Side-chain changes in a minibinder against a fungal Nudix hydrolase

The target is a Nudix hydrolase domain-containing protein from Dikarya.

Target sequence: MSTQQQVRVGIALFILHPSSTPSNPTFLLGRRKGSHGAGTYALPGGHLEFGEDPATCAGREAMEETGLEVVDIEFFTATNDYMPDEGKHYITLWMVGRRKDESVEAEVMEKDKCEGWEWCAWEKFVEEAGEEREVEGRRYFLPMRNLLRQRAGVIPSPR

Starting binder sequence: SNQYVEPVAEILRENLEELLADGDATEEDIREYMQSALGTFKLLGAEDEILDYFSEEEKERYLN

Every structure and outcome here is computed, and none comes from a binding experiment.

The first mutant changes the binder's Tyr4 to Met, Ile11 to Gln and Thr40 to Trp, and it scores far below the starting design. In that design, Tyr4 and Ile11 on helix 1 lie against the target, Tyr4 at Pro54, Phe75 and Leu93, and Ile11 at Ala78, Thr79, Asn80 and Ile91. Thr40, on helix 2, touches target Val9. The mutant cannot be placed reliably, so the loss cannot be traced to one substitution.

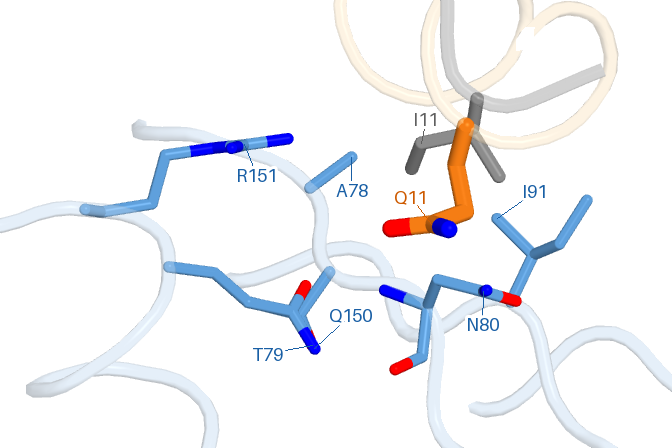
Ile11 to Gln, overlaid on the earlier pose near Ala78, Asn80 and Ile91, with the old side chain gray, the new one orange and target residues blue. These views use one predicted model apiece and draw its polar contacts as dashes; the text counts only contacts that most of the models share.

Changing Ser36 to Gln on helix 2 is predicted to be beneficial. Both side chains rest against target Gln6 and hydrogen bond to the backbone of target Val7, while binder Ala37 draws back from Val7. These contacts do not explain the gain. This mutant becomes the current lead.

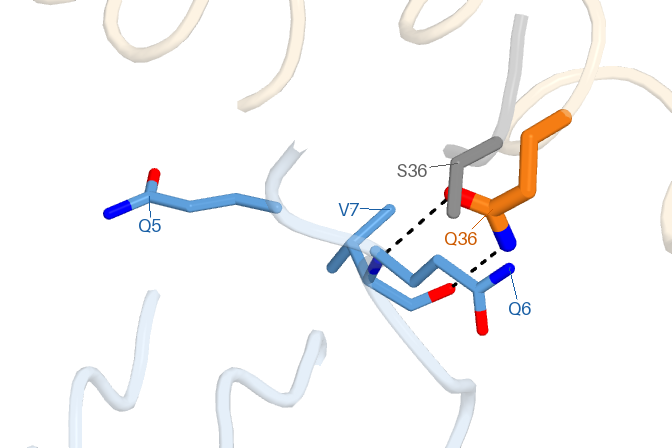
Ser36 to Gln beside target Gln5, Gln6 and Val7.

With Ala37 changed to Met, predicted binding is greatly reduced. Alanine only grazes target Val7, whereas methionine reaches both Val7 and Ile91. But the binder shifts: its Tyr4 loses target Pro54 and Leu93, and its Val8 loses Ile91. The longer side chain probably wedges helix 1 out of place, so a local gain in contact is paid for elsewhere.

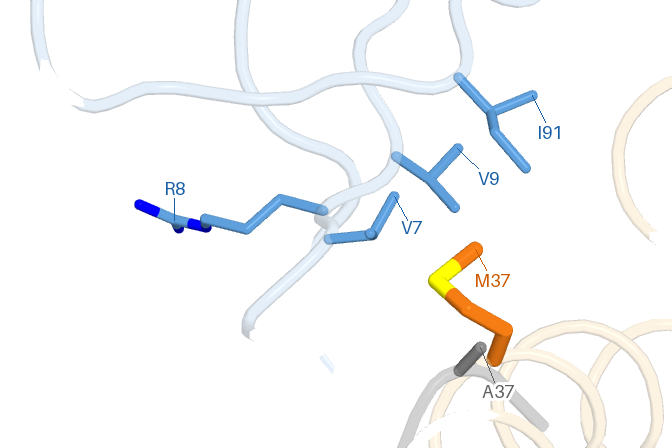
Ala37 to Met near target Val7, Val9 and Ile91.

When Thr40 is changed to Ile, the modelled interface improves. Threonine touches target Val9, and isoleucine covers Val7 as well. It keeps the branched shape but has no hydroxyl, which plausibly suits a surface made of valines. Binder Phe41 loses Val9, but Leu43 gains Val9 and Leu48, and Tyr4 gains target Met95. Ile40 joins Gln36 in the current lead.

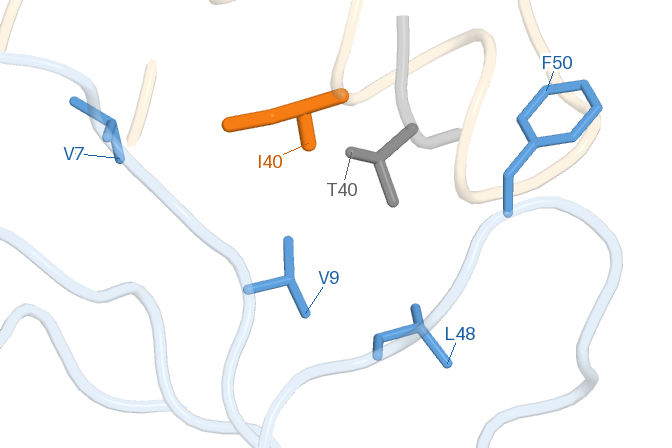
Thr40 to Ile with target Val7, Val9, Leu48 and Phe50.

Combining Gln3 to Val, Gln36 to Arg and Leu43 to Asn gives a poorer predicted binder. Val3, in the opening loop, keeps the contact with target Phe75, but Arg36 gives up both Gln6 and the hydrogen bond to the Val7 backbone. Leu43, on helix 2, lies against target Val9, Leu48, Glu49 and Phe50, and the polar asparagine retains only Phe50. The pose also moves. Either the lost hydrogen bond or the lost packing could be responsible.

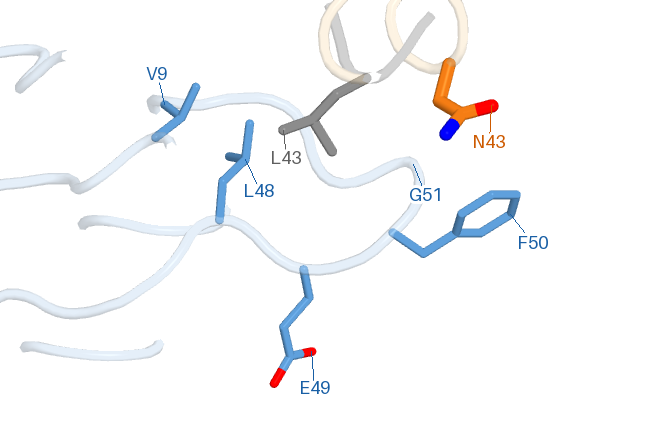
Leu43 to Asn near target Val9, Leu48, Glu49 and Phe50.

The mutant carrying Tyr4 to Val, Ile11 to Trp and Tyr33 to Phe scores far below the current lead, and its placement on the target is uncertain. Tyr33 makes only a glancing contact with target Val7, whereas Tyr4 and Ile11 pack broadly. Shrinking the former and enlarging the latter are the likelier causes, though neither is isolated.

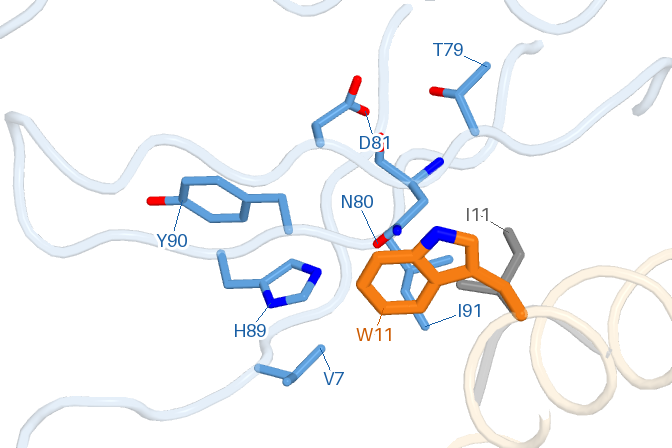
Ile11 to Trp, overlaid on the earlier pose near target Thr79, Asn80, His89 and Ile91.

On helix 2, Glu32 to Asp, Leu43 to Glu and Leu44 to Ala are together predicted to be deleterious. Asp32 no longer reaches target Thr3, and Ala44 loses a faint touch on Leu48. Glu43 lies against target Phe50 and Gly51, leaving Val9, Leu48 and Glu49. A carboxylate probably fits poorly among nonpolar side chains and beside another glutamate. Some contacts form elsewhere, but binder Tyr4 loses target Met95 and binder Val8 loses Ile91.

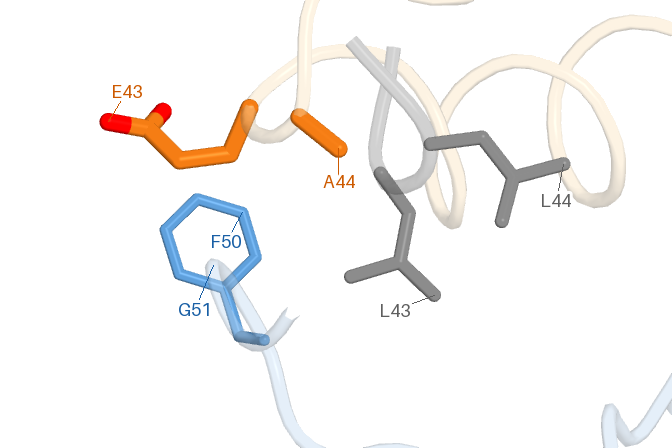
Leu43 to Glu and Leu44 to Ala near target Phe50 and Gly51, with the old binder overlaid on the new pose.

Changing Tyr4 to Phe reduces predicted binding. The ring still meets target Pro54, Phe75 and Leu93, but Met95 is lost, as is the contact of binder Leu43 with target Glu49. Only a hydroxyl has been removed, which suggests that the full reach of tyrosine matters here.

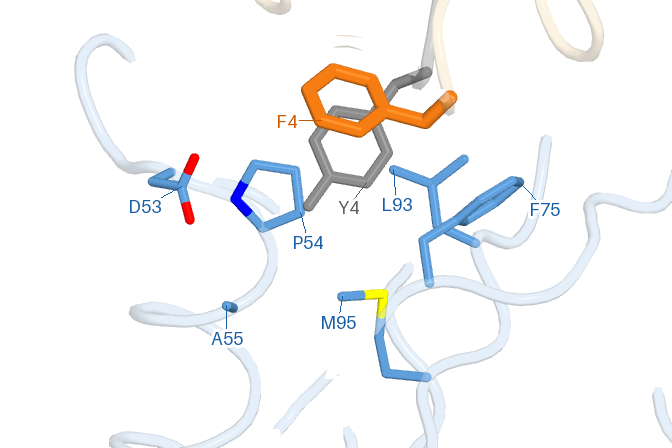
Tyr4 to Phe among target Pro54, Phe75, Leu93 and Met95.

With Asn15 to Gln, Glu32 to Ala and Lys42 to Tyr, the modelled interface deteriorates. Asn15, on helix 1, hydrogen bonds to target Asn80 and His89, while glutamine merely rests on Asn80. Its extra methylene may carry the amide past its partners. Ala32 also loses target Thr3, so the blame may be shared. Tyr42, like lysine, hardly reaches target Phe50.

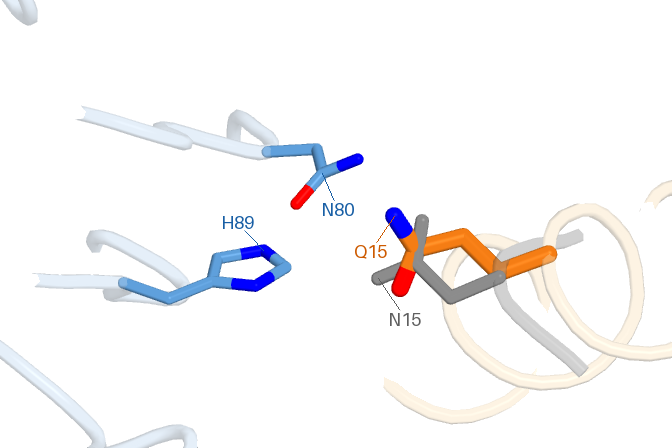
Asn15 to Gln beside target Asn80 and His89.

Leu43 to Phe makes a much poorer predicted binder. Phenylalanine touches the same target residues as leucine, Val9, Leu48, Glu49 and Phe50, so the contacts alone give no reason. The rigid ring may fit less comfortably. With the asparagine and glutamate mutants, this suggests a site sensitive to shape as well as polarity.

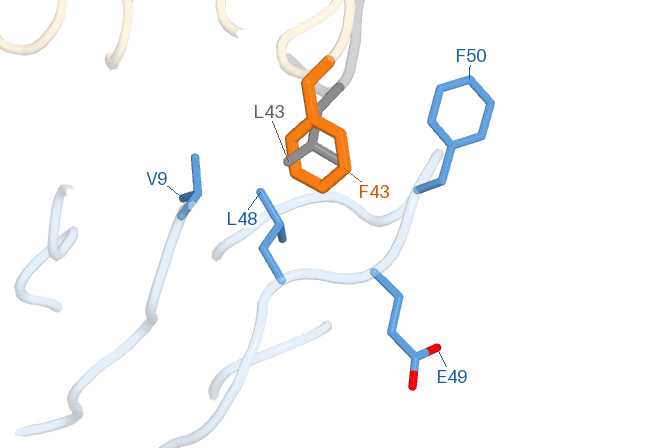
Leu43 to Phe against target Val9, Leu48, Glu49 and Phe50.

Predicted binding is improved by the combination of Gln36 to Ser, Ile50 to Phe and Lys59 to Tyr. The restored serine keeps the contact with target Gln6 and the hydrogen bond to the Val7 backbone. Positions 50 and 59, on helices 3 and 4, make no lasting contact with the target before or after. The source of the gain is therefore unclear, and it does not show that serine beats glutamine. All three substitutions join Ile40 in the current lead.

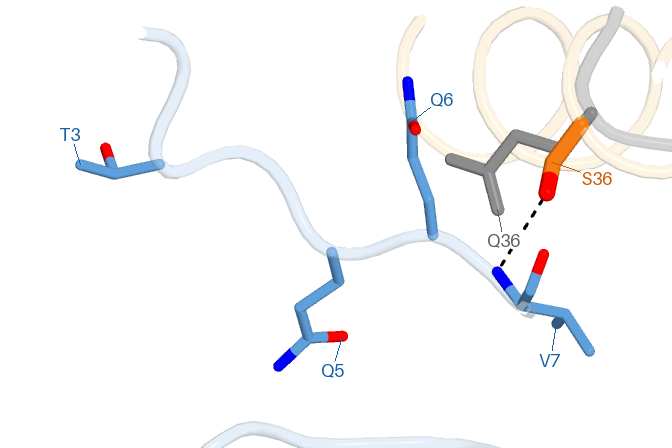
Gln36 to Ser beside target Gln5, Gln6 and Val7.

Ala21 to Glu, Asp24 to Glu and Leu51 to Pro are together predicted to be neutral. These positions, on helix 1, the following loop and helix 3, stay clear of the target in both designs, which fits the lack of effect. The substitutions are not kept.

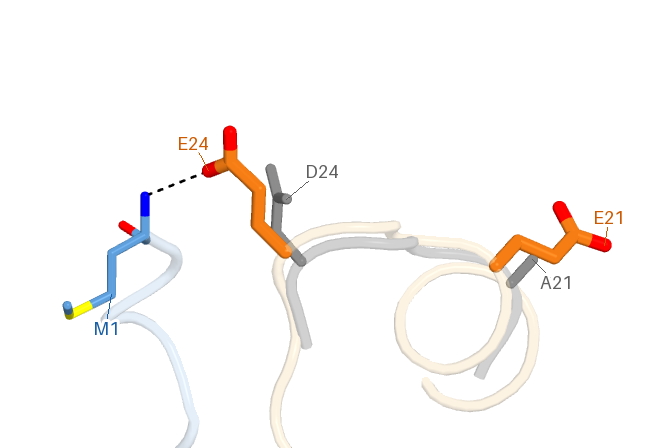
Asp24 to Glu and Ala21 to Glu, shown with target Met1.

Changing Asn15 to Pro is predicted to be strongly deleterious. The hydrogen bonds to target Asn80 and His89 disappear, and binder Tyr33 loses target Val7. Proline has no side-chain amide, and it may also distort helix 1. Both replacements at position 15 lose these bonds and do worse, which points to their importance.

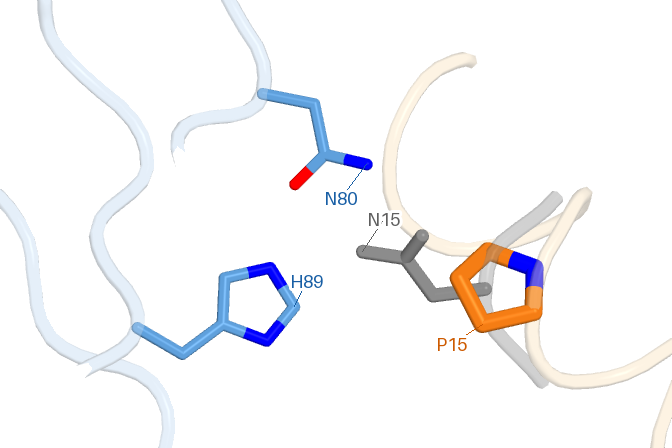
Asn15 to Pro near target Asn80 and His89.

Ile11 to Leu leaves predicted binding essentially unchanged. Leucine covers the same target residues, Ala78, Thr79, Asn80 and Ile91. Elsewhere, binder Ile40 gains target Arg8 and binder Tyr33 loses Val7. The site appears to accept either aliphatic isomer, and the current lead keeps isoleucine.

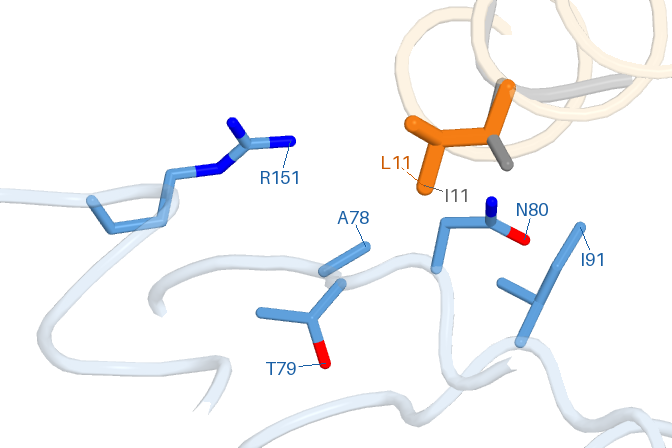
Ile11 to Leu against target Ala78, Thr79, Asn80 and Ile91.

A mutant with Gln3 to His, Glu32 to Ile and Lys42 to Arg scores below the current lead. His3 still lies on target Phe75 and adds a hydrogen bond to its backbone. Ile32 rests on target Gln5, which glutamate only brushed, and Arg42 stays at the fringe of Phe50. These gains do not account for the outcome, although binder Tyr4 again loses target Met95.

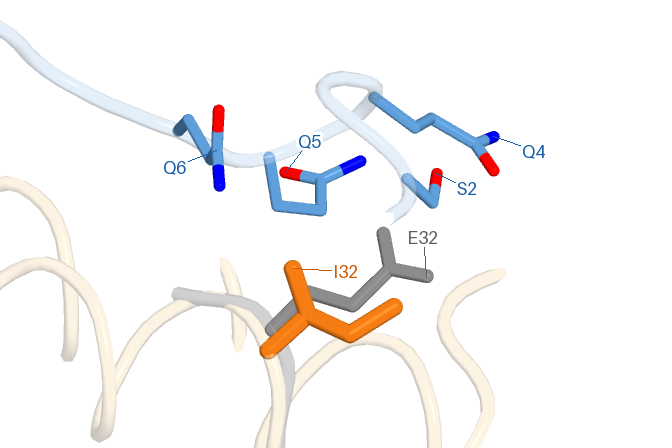
Glu32 to Ile near target Gln4, Gln5 and Gln6.

The modelled interface deteriorates sharply with Tyr4 to Val, Pro7 to Met and Glu32 to His. Val4 keeps target Phe75 and Leu93 but falls short of Pro54 and Met95. Met7, on helix 1, extends proline's contact with Phe75 to Thr77 and Ala78, and His32 only skims the target's N-terminal residues. Given the phenylalanine result, losing the tyrosine is a likely contributor.

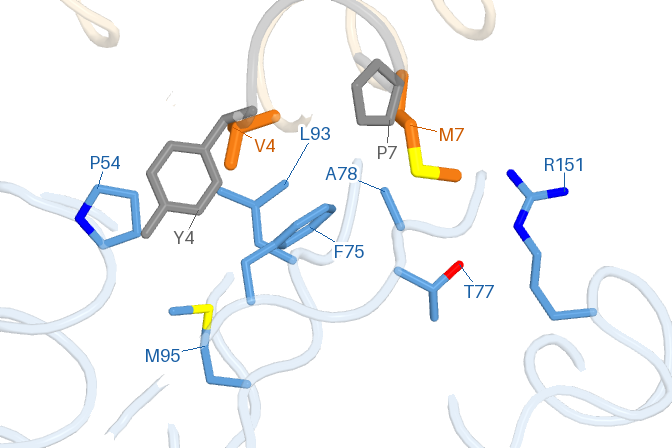
Tyr4 to Val and Pro7 to Met near target Pro54, Phe75, Ala78 and Met95.

With Gln3 to Trp, Tyr4 to Trp and Ile11 to Phe, predicted binding is greatly reduced, and the model finds no dependable pose. Larger aromatic side chains may crowd the target surface around Phe75 and Ile91, where the original residues already pack, but their separate effects are unknown.

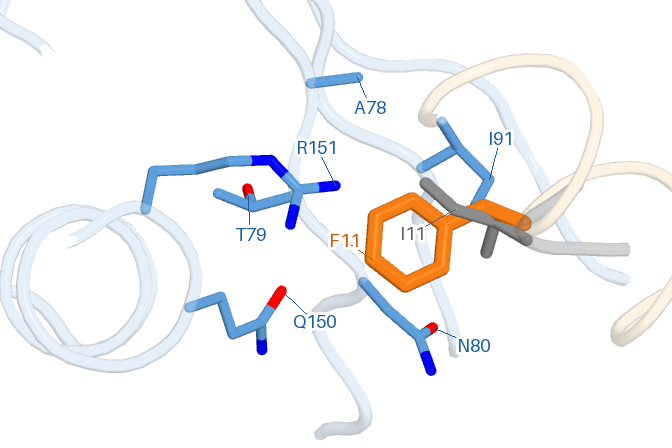
Ile11 to Phe, shown with target Ala78, Thr79, Asn80 and Ile91.

The current lead is thus the best design overall. It differs from the start by Thr40 to Ile, Ile50 to Phe and Lys59 to Tyr, scores far above it, and has a confidently predicted interface.

Final binder sequence: SNQYVEPVAEILRENLEELLADGDATEEDIREYMQSALGIFKLLGAEDEFLDYFSEEEYERYLN

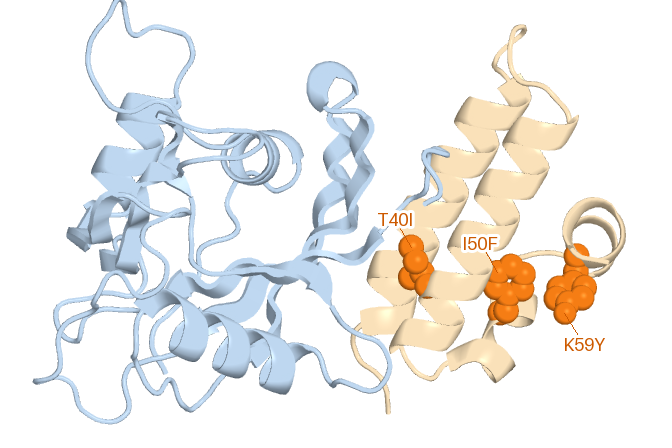
The final complex, with the target pale blue, the binder pale orange and side chains that differ from the start as orange spheres.

The predictions favor a binder that lays two helices on this target, with closely fitted nonpolar side chains and a few hydrogen bonds. On helix 1, they favor tyrosine at position 4 against target Pro54, Phe75, Leu93 and Met95, isoleucine or leucine at 11 beside Ile91, and asparagine at 15 bonding to Asn80 and His89. On helix 2, they favor serine or glutamine at 36 bonding to the target's Val7 backbone, isoleucine at 40 over Val7 and Val9, and leucine at 43 against Val9, Leu48 and Phe50.

They disfavor phenylalanine at 4 or 43, proline at 15 and methionine in place of the small Ala37. Less certainly, since these changes come only in combinations, they argue against valine at 4, aromatic or polar residues at 11, arginine at 36 and polar residues at 43. Added contacts offer little predicted benefit when they disturb the packing already in place.